The target is an RNA polymerase sigma-70 region 4 domain-containing protein.

Target sequence: MPKGGNRYVCIYKTEIWEEYEMLDKKMLEEYKVLGKEIASLKMQLADKKNQAMGCSKDKRRRVLELEKKLKHQMEECEVQKLEVEEFITDIEDVTTRMIFRYLYLENLTQKEVERKIHLDQSVISKRVTRYLKLHSMHKNT

Starting minibinder sequence: MSPAERRAEIARLERLIRHADVHYAIEAEILEASGGGSGAREPERILRRLRFYRRQFVRQLAALR

Predicted structure:
């Protein structure tokens, strides 16, 4: 780094980039679980709505508070799910974008992706890794 | 988790949030300077990523309280 570089940029690179890359990978891998969690929370919300209609005043208040927490959790899951979809949509390279869609949105195996894209596993893995490193925060700060 | 470990993790997360905020401000200035159009695409993408990372740090910090 040449003299006169931003002090925050230097400190930022060593710790922050590693953290961002870890968060990106975690976000992508959690997508399949988020769909299941949203479905579960929807069922729990319907259950609490019915329970509140049949309760005493005091119990109803507590059930309604739990309902609020469940709705908040569901909304956070929906935001996270959308963030994964936006991340993948932002990929400009068609081949790389399709690899990410197959692997993380459609949950295809590596072998299935190889067949659809006509690239072997090592090339697919390298494209994923390269994109995550190239499209973390500042590309060269 | 020990109390010392909890305090250290809180401090780490607070530092990460501060760094994300500084980076966000820098990138927001880059976006404004771009004048819109195709030159705004990359800064807008980076700003979306910074908001996501910051939300995750805040969520982790809240879990430690």
């Amino acid at each position: 780094m040449p003299k006169g570089g931003n002090r925050y940029v230097c400190i930022y690179k060593t710790e922050i980039w590693e953290e961002y890359e870890m968060l990106d990978k975690k976000m992508l891998e959690e997508y399949k679980v988020l769909g299941k969690e949203i479905a579960s929370l929807k069922m729990q919300l319907a259950d609490k709505k019915n329970q509140a209609m049949g309760c005493s005043k005091d119990k109803r208040r507590r059930v309604l508070e739990l309902e609020k927490k469940l709705k908040h959790q569901m909304e956070e899951c929906e935001v996270q799910k959308l963030e994964v979809e936006e991340f993948i949509t932002d990929i400009e390279d068609v081949t790389t974008r399709m690899i990410f869609r197959y692997l993380y949105l459609e949950n295809l195996t590596q072998k299935e992706v190889e067949r659809k894209i006509h690239l072997d596993q090592s090339v697919i893995s390298k494209r994923v890794t390269r994109y995550l490193k190239l499209h973390s925060m500042h590309k060269n700060t | 988790m020990s109390p010392a470990e909890r305090r250290a993790e809180i401090a780490r997360l607070e530092r990460l949030i501060r760094h994300a905020d500084v980076h966000y401000a820098i990138e927001a200035e880059i976006l404004e300077a771009s004048g819109g159009g195709s030159g705004a695409r990359e800064p807008e993408r980076i700003l979306r990523r910074l908001r996501f990372y910051r939300r995750q740090f805040v969520r982790q910090l809240a879990a430690l309280r």

All structures and binding changes described here are computed by a model, not measured.

## Mutant 1

Arg49, on the binder's second helix, forms a salt bridge with target Asp24 and lies against Phe87 and Met137. What does Arg49Gln do?

Prediction: The mutation is computed to be strongly unfavorable, and no reliable binding arrangement emerges. Shorter, neutral glutamine probably lacks the reach or charge this site needs. The starting design remains the reference, the best so far, on which each mutant is built and judged.

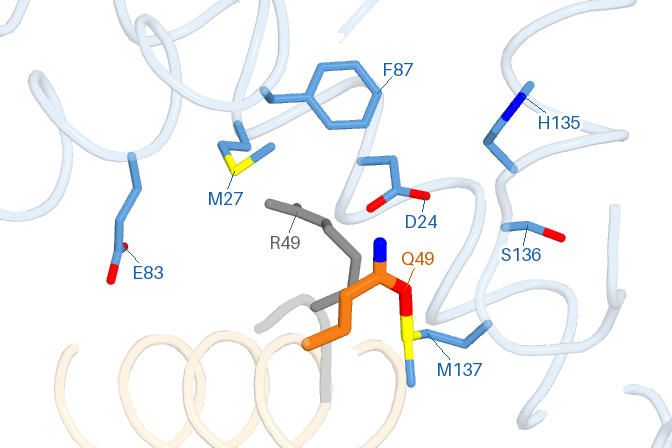
Arg49Gln is shown with the old side chain in gray, the new one in orange, and target residues including Asp24, Phe87 and Met137 in blue. Here and below, any dashes link polar atoms that lie close in one sampled model; some don't hold up in repeat predictions, and the text doesn't count them.

## Mutant 2

One turn along the helix, binder Phe52 rests on target Leu23, Met27 and Glu83. How does Phe52Asp fare?

Prediction: Predicted affinity is far lower, and the binder's placement is uncertain. Aspartate would put a negative charge beside nonpolar side chains and a glutamate, probably combining a desolvation cost with repulsion.

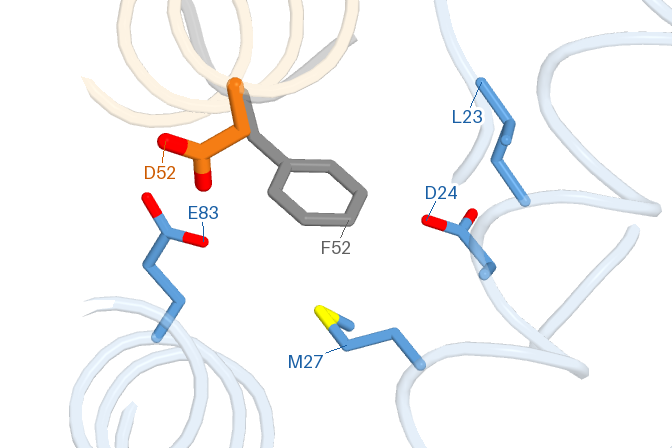
Phe52Asp is overlaid on the reference complex near target Leu23, Met27 and Glu83.

## Mutant 3

Binder Arg55, also in the second helix, pairs its charge with target Glu83. What follows from Arg55Pro?

Prediction: This mutant comes out far behind in the prediction, without a dependable docked structure. Proline cannot make the salt bridge and, lacking a backbone amide hydrogen, may also disrupt the helix.

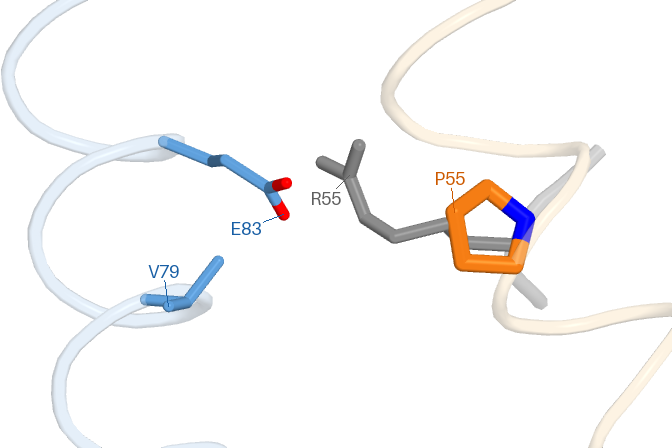
Arg55Pro is superimposed on the reference beside target Val79 and Glu83.

## Mutant 4

Tyr53, on the binder's second helix, sits among target Tyr20, Leu23, Asp24 and Met137 and hydrogen-bonds to Asp24. What is the effect of Tyr53Phe?

Prediction: It is predicted to impair binding severely, leaving the new contacts uncertain. Only the hydroxyl is removed, which suggests that its hydrogen bond to target Asp24 is an important anchor.

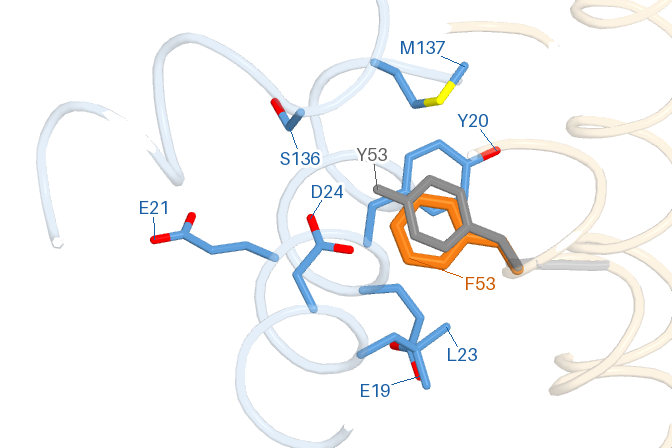
Tyr53Phe is overlaid on the reference among target Tyr20, Leu23, Asp24 and Met137.

## Mutant 5

A turn further on, binder Phe57 presses against target Glu19, Tyr20 and Leu23. How does Phe57Met compare?

Prediction: The change is computed to be highly unfavorable, with no well-defined complex. Methionine is still nonpolar, so this patch may need the breadth and rigidity of a ring.

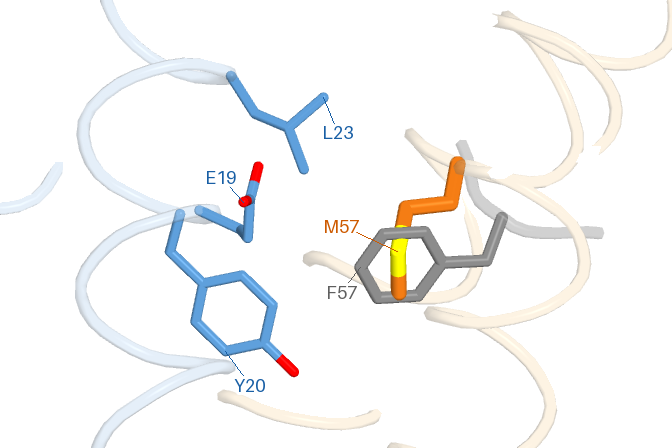
Phe57Met appears with target Glu19, Tyr20 and Leu23.

## Mutant 6

On the binder's first helix, His23 touches target Trp17 and Met137. What happens with His23Gln?

Prediction: The mutation is predicted to improve binding, and this mutant becomes the reference. Gln23 exchanges the histidine's contacts for a hydrogen bond to target Tyr20. Its flexible side chain plausibly positions a polar group better than the ring can.

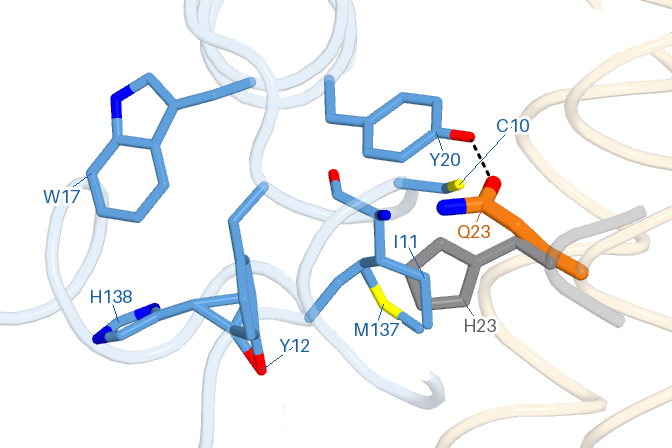
His23Gln is shown near target Trp17, Tyr20 and Met137.

## Mutant 7

Binder Tyr53 still hydrogen-bonds to target Asp24 while contacting Tyr20, Leu23 and Met137. Where does Tyr53His leave the design?

Prediction: It comes out far behind in the prediction, and the model cannot place it reliably. Histidine is aromatic and can form hydrogen bonds, but is probably too short to reach where the tyrosine hydroxyl does.

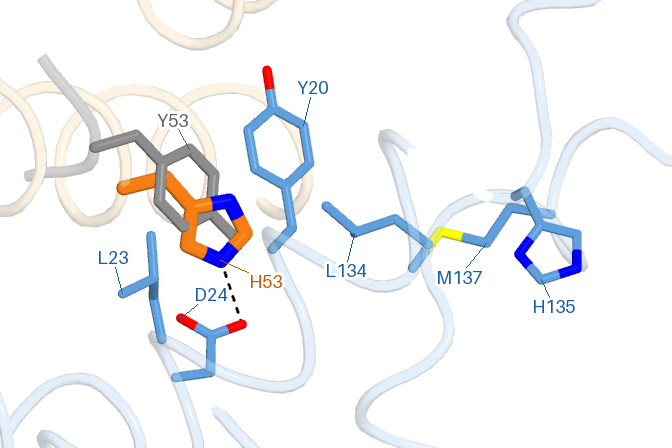
Tyr53His is drawn with target Tyr20, Leu23, Asp24 and Met137.

## Mutant 8

Earlier in the second helix, binder Arg45 leans on target Asp90. What comes of Arg45Gln?

Prediction: Predicted affinity is much lower, with no trustworthy bound geometry. The old contact alone hardly explains so large a loss, though positive charge may be useful near this acidic part of the target.

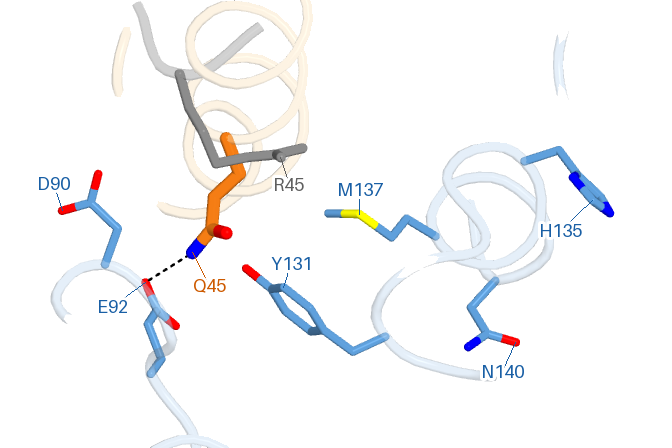
Arg45Gln appears near target Asp90, Glu92 and Tyr131.

## Mutant 9

Arg12, on the binder's first helix, makes a salt bridge with target Glu19. How does the design respond to Arg12Met?

Prediction: The mutation is predicted to impair binding greatly, and the docking becomes uncertain. Methionine offers a long side chain without a charge, so the ionic pairing is probably what matters.

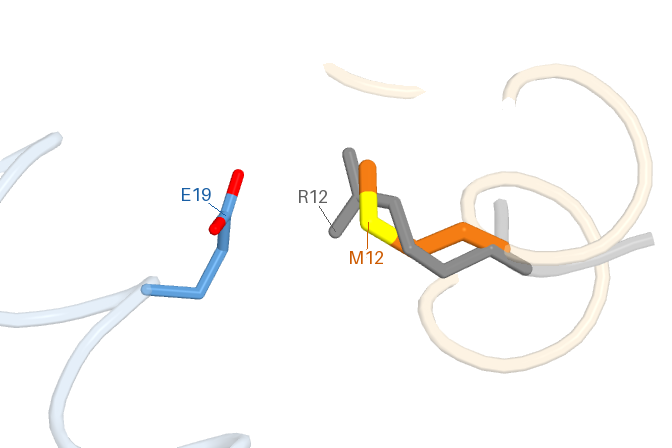
Arg12Met is shown beside target Glu19.

## Mutant 10

In the reference carrying Gln23, binder Arg49 pairs with target Asp24 and touches Phe87 and Met137. What about Arg49Asn?

Prediction: It is computed to be very unfavorable, and its contacts cannot be assigned with confidence. Asparagine is neutral and even shorter than glutamine, consistent with a need for arginine's length or charge.

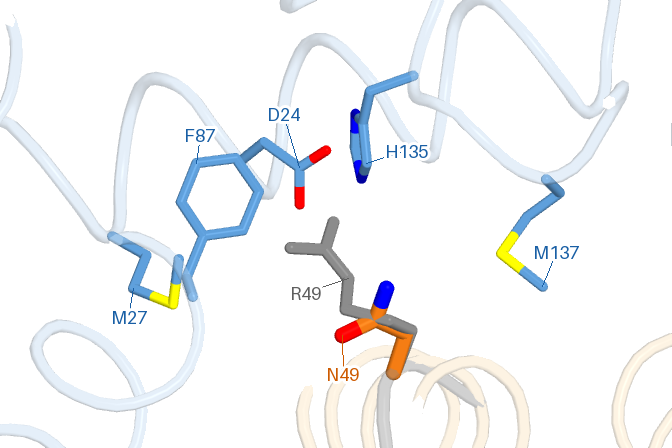
Arg49Asn is laid over the reference near target Asp24, Phe87 and Met137.

## Mutant 11

The neighboring binder residue, Arg48, forms a salt bridge with target Asp90. What does Arg48Ser bring?

Prediction: Predicted affinity is far lower. Ser48 only grazes target Asp90, and the binder moves on the target. The lost salt bridge probably helps hold the second helix in position.

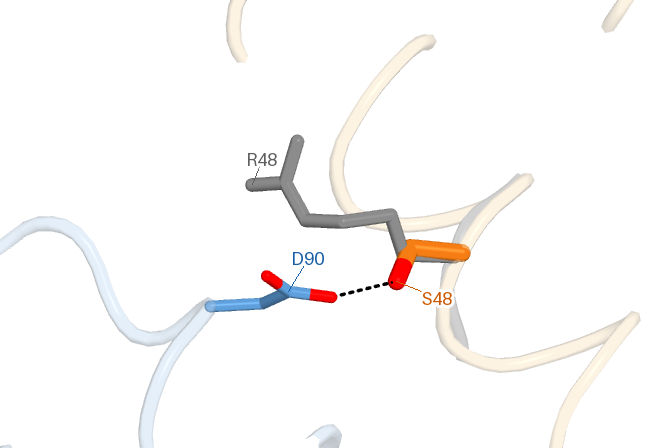
Arg48Ser is shown by target Asp90, with the reference binder superimposed on the new arrangement.

## Mutant 12

Binder Tyr53 combines its hydrogen bond to target Asp24 with packing against Tyr20, Leu23 and Met137. How does Tyr53Glu turn out?

Prediction: This mutant comes out well behind in the prediction, by a large margin, and yields no convincing complex. Glutamate gives up the ring and would likely repel target Asp24.

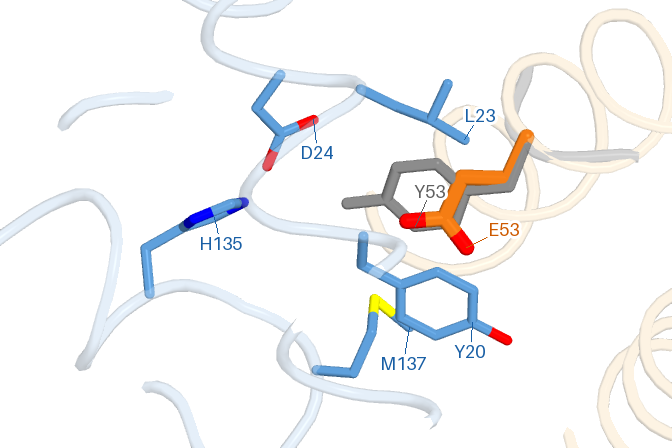
Tyr53Glu is superimposed on the reference among target Tyr20, Leu23, Asp24 and Met137.

## Mutant 13

The ring of binder Phe52 lies against target Leu23, Met27 and Glu83. What is the result of Phe52Met?

Prediction: Predicted affinity is higher, and Met52 joins Gln23 in the reference. Methionine keeps the contacts with target Met27 and Glu83 but leaves Leu23. Binder Arg49 trades its salt bridge with target Asp24 for a hydrogen bond to Tyr131, while binder Arg55 gains a salt bridge with target Glu76 and contact with Val79.

Unlike aspartate, methionine preserves nonpolar packing, and its flexibility may let its neighbors settle more favorably. The result also suggests that binder Arg49 does not need that particular salt bridge.

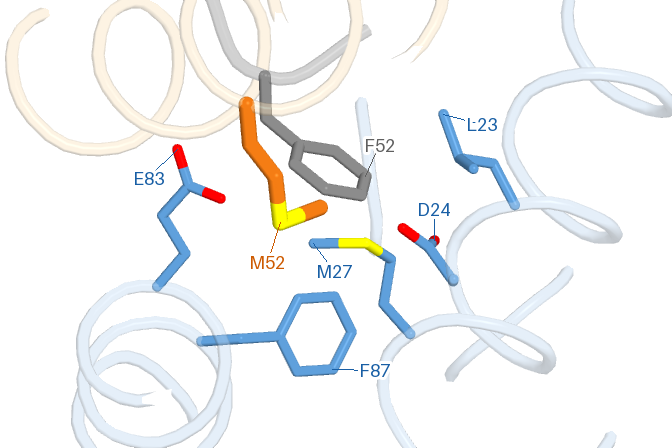
Phe52Met is drawn with target Leu23, Met27 and Glu83.

## Mutant 14

One turn beyond Met52, binder Gln56 contacts target Leu23 and Met27. What does Gln56Thr change?

Prediction: The mutation is computed to be strongly unfavorable. Thr56 retains target Leu23 but loses Met27, and the binder shifts. Binder Leu50 and Tyr53 separate from target Met137, and binder Arg49 gives up target Tyr131 for the Asp24 salt bridge and contact with Leu134. Binder Arg59 also meets target Gln80.

These gains apparently do not compensate. Short, beta-branched threonine probably spans the gap poorly, and it suits a helix less well than glutamine.

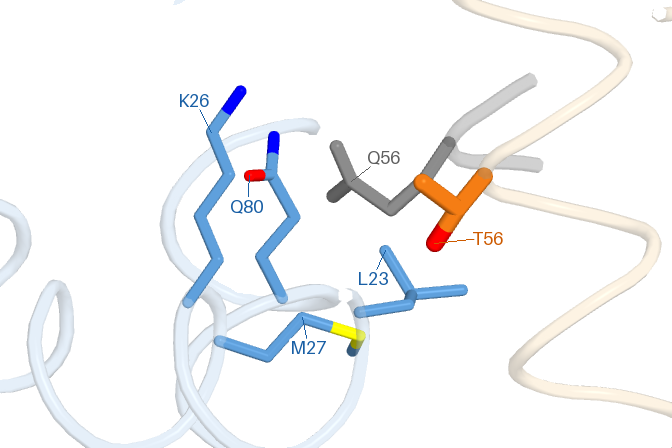
Gln56Thr appears with target Leu23, Lys26, Met27 and Gln80.

## Mutant 15

Binder Arg49 now hydrogen-bonds to target Tyr131 and the backbone of Ser136, while resting on Phe87 and Met137. How does Arg49Trp perform?

Prediction: It is predicted to impair binding sharply, and no clear binding mode is found. Tryptophan is large, but its rigid, neutral ring probably cannot reproduce the polar contacts at arginine's flexible tip.

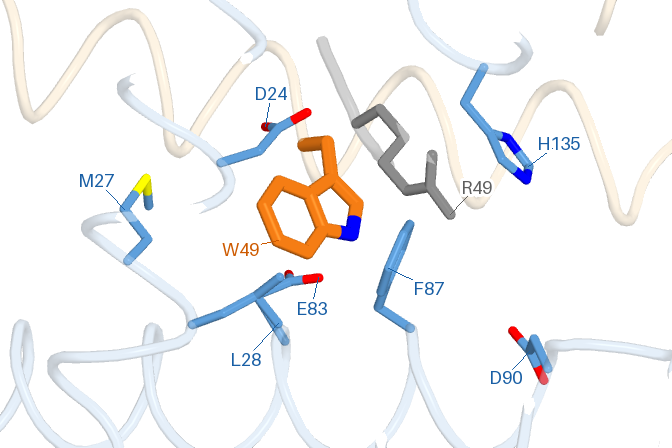
Arg49Trp is shown among target Asp24, Met27, Phe87 and His135.

## Mutant 16

Back on the first helix, binder Leu16 touches target Ile16 and Glu19. What happens with Leu16Phe?

Prediction: The mutant comes out ahead in the prediction and becomes the reference. Phe16 keeps those contacts and reaches target Glu15 as well. Binder Arg12 adds a salt bridge to that glutamate, and binder Gln23 nestles against target Tyr20, recovering a hydrogen bond absent from the previous reference. The broader side chain may seat the first helix more snugly.

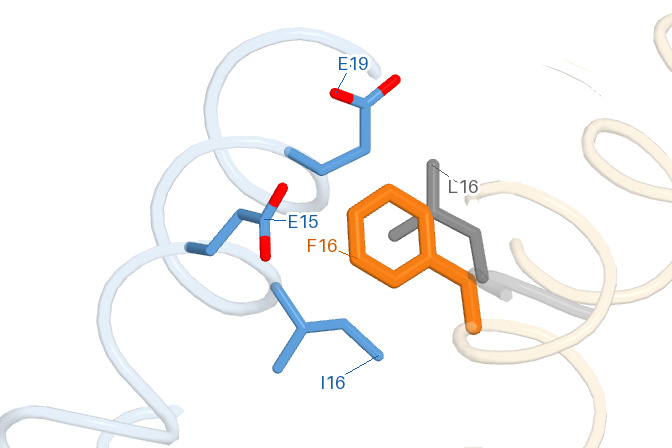
Leu16Phe is drawn against target Glu15, Ile16 and Glu19.

## Mutant 17

A turn away, binder His19 also rests on target Ile16. What is the effect of His19Val?

Prediction: Predicted affinity is essentially unchanged, so the reference keeps His19. Val19 touches the same isoleucine, suggesting that this contact does not depend on histidine's particular chemistry.

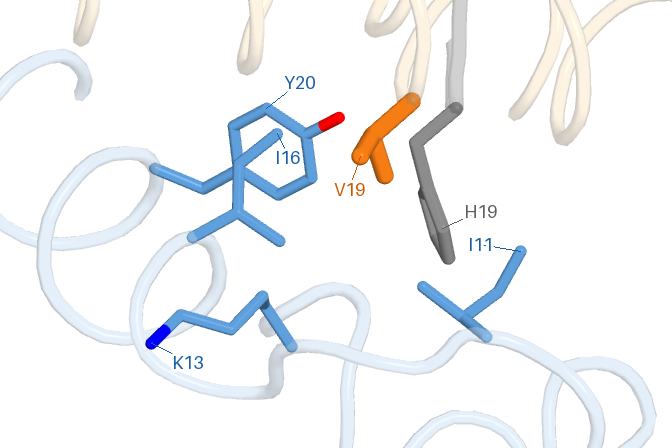
His19Val appears near target Lys13, Ile16 and Tyr20.

## The resulting design

The best design combines His23Gln, Phe52Met and Leu16Phe. It comes out far ahead of the starting design in the prediction, and its interface is modelled with confidence.

Final sequence: MSPAERRAEIARLERFIRHADVQYAIEAEILEASGGGSGAREPERILRRLRMYRRQFVRQLAALR

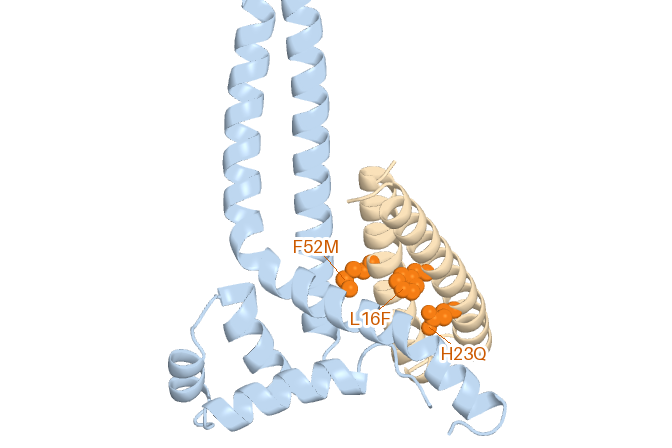
The final complex shows the target in pale blue, the binder in pale orange, and the side chains introduced by Leu16Phe, His23Gln and Phe52Met as orange spheres.

## What does this target want from a binder?

The predictions favor a second helix that covers target Tyr20, Leu23, Met27 and Met137. On the binder, that means tyrosine at 53, with its hydroxyl reaching target Asp24, an aromatic ring at 57, flexible, nonpolar methionine at 52, and glutamine's length at 56.

Around this center, they favor arginines: binder Arg12 facing target Glu15 and Glu19, binder Arg45 and Arg48 by target Asp90, and binder Arg55 by target Glu76 and Glu83. Binder Arg49 is preferred over every replacement tried, and ends up hydrogen-bonded to target Tyr131 and the backbone of His135. On the binder's first helix, phenylalanine at 16 and a hydrogen-bonding glutamine at 23 are favored, while position 19 accepts histidine or valine.

The predictions argue against removing those arginines, placing acidic side chains at binder positions 52 or 53, giving up the hydroxyl at 53 or the ring at 57, and introducing proline at 55 or threonine at 56.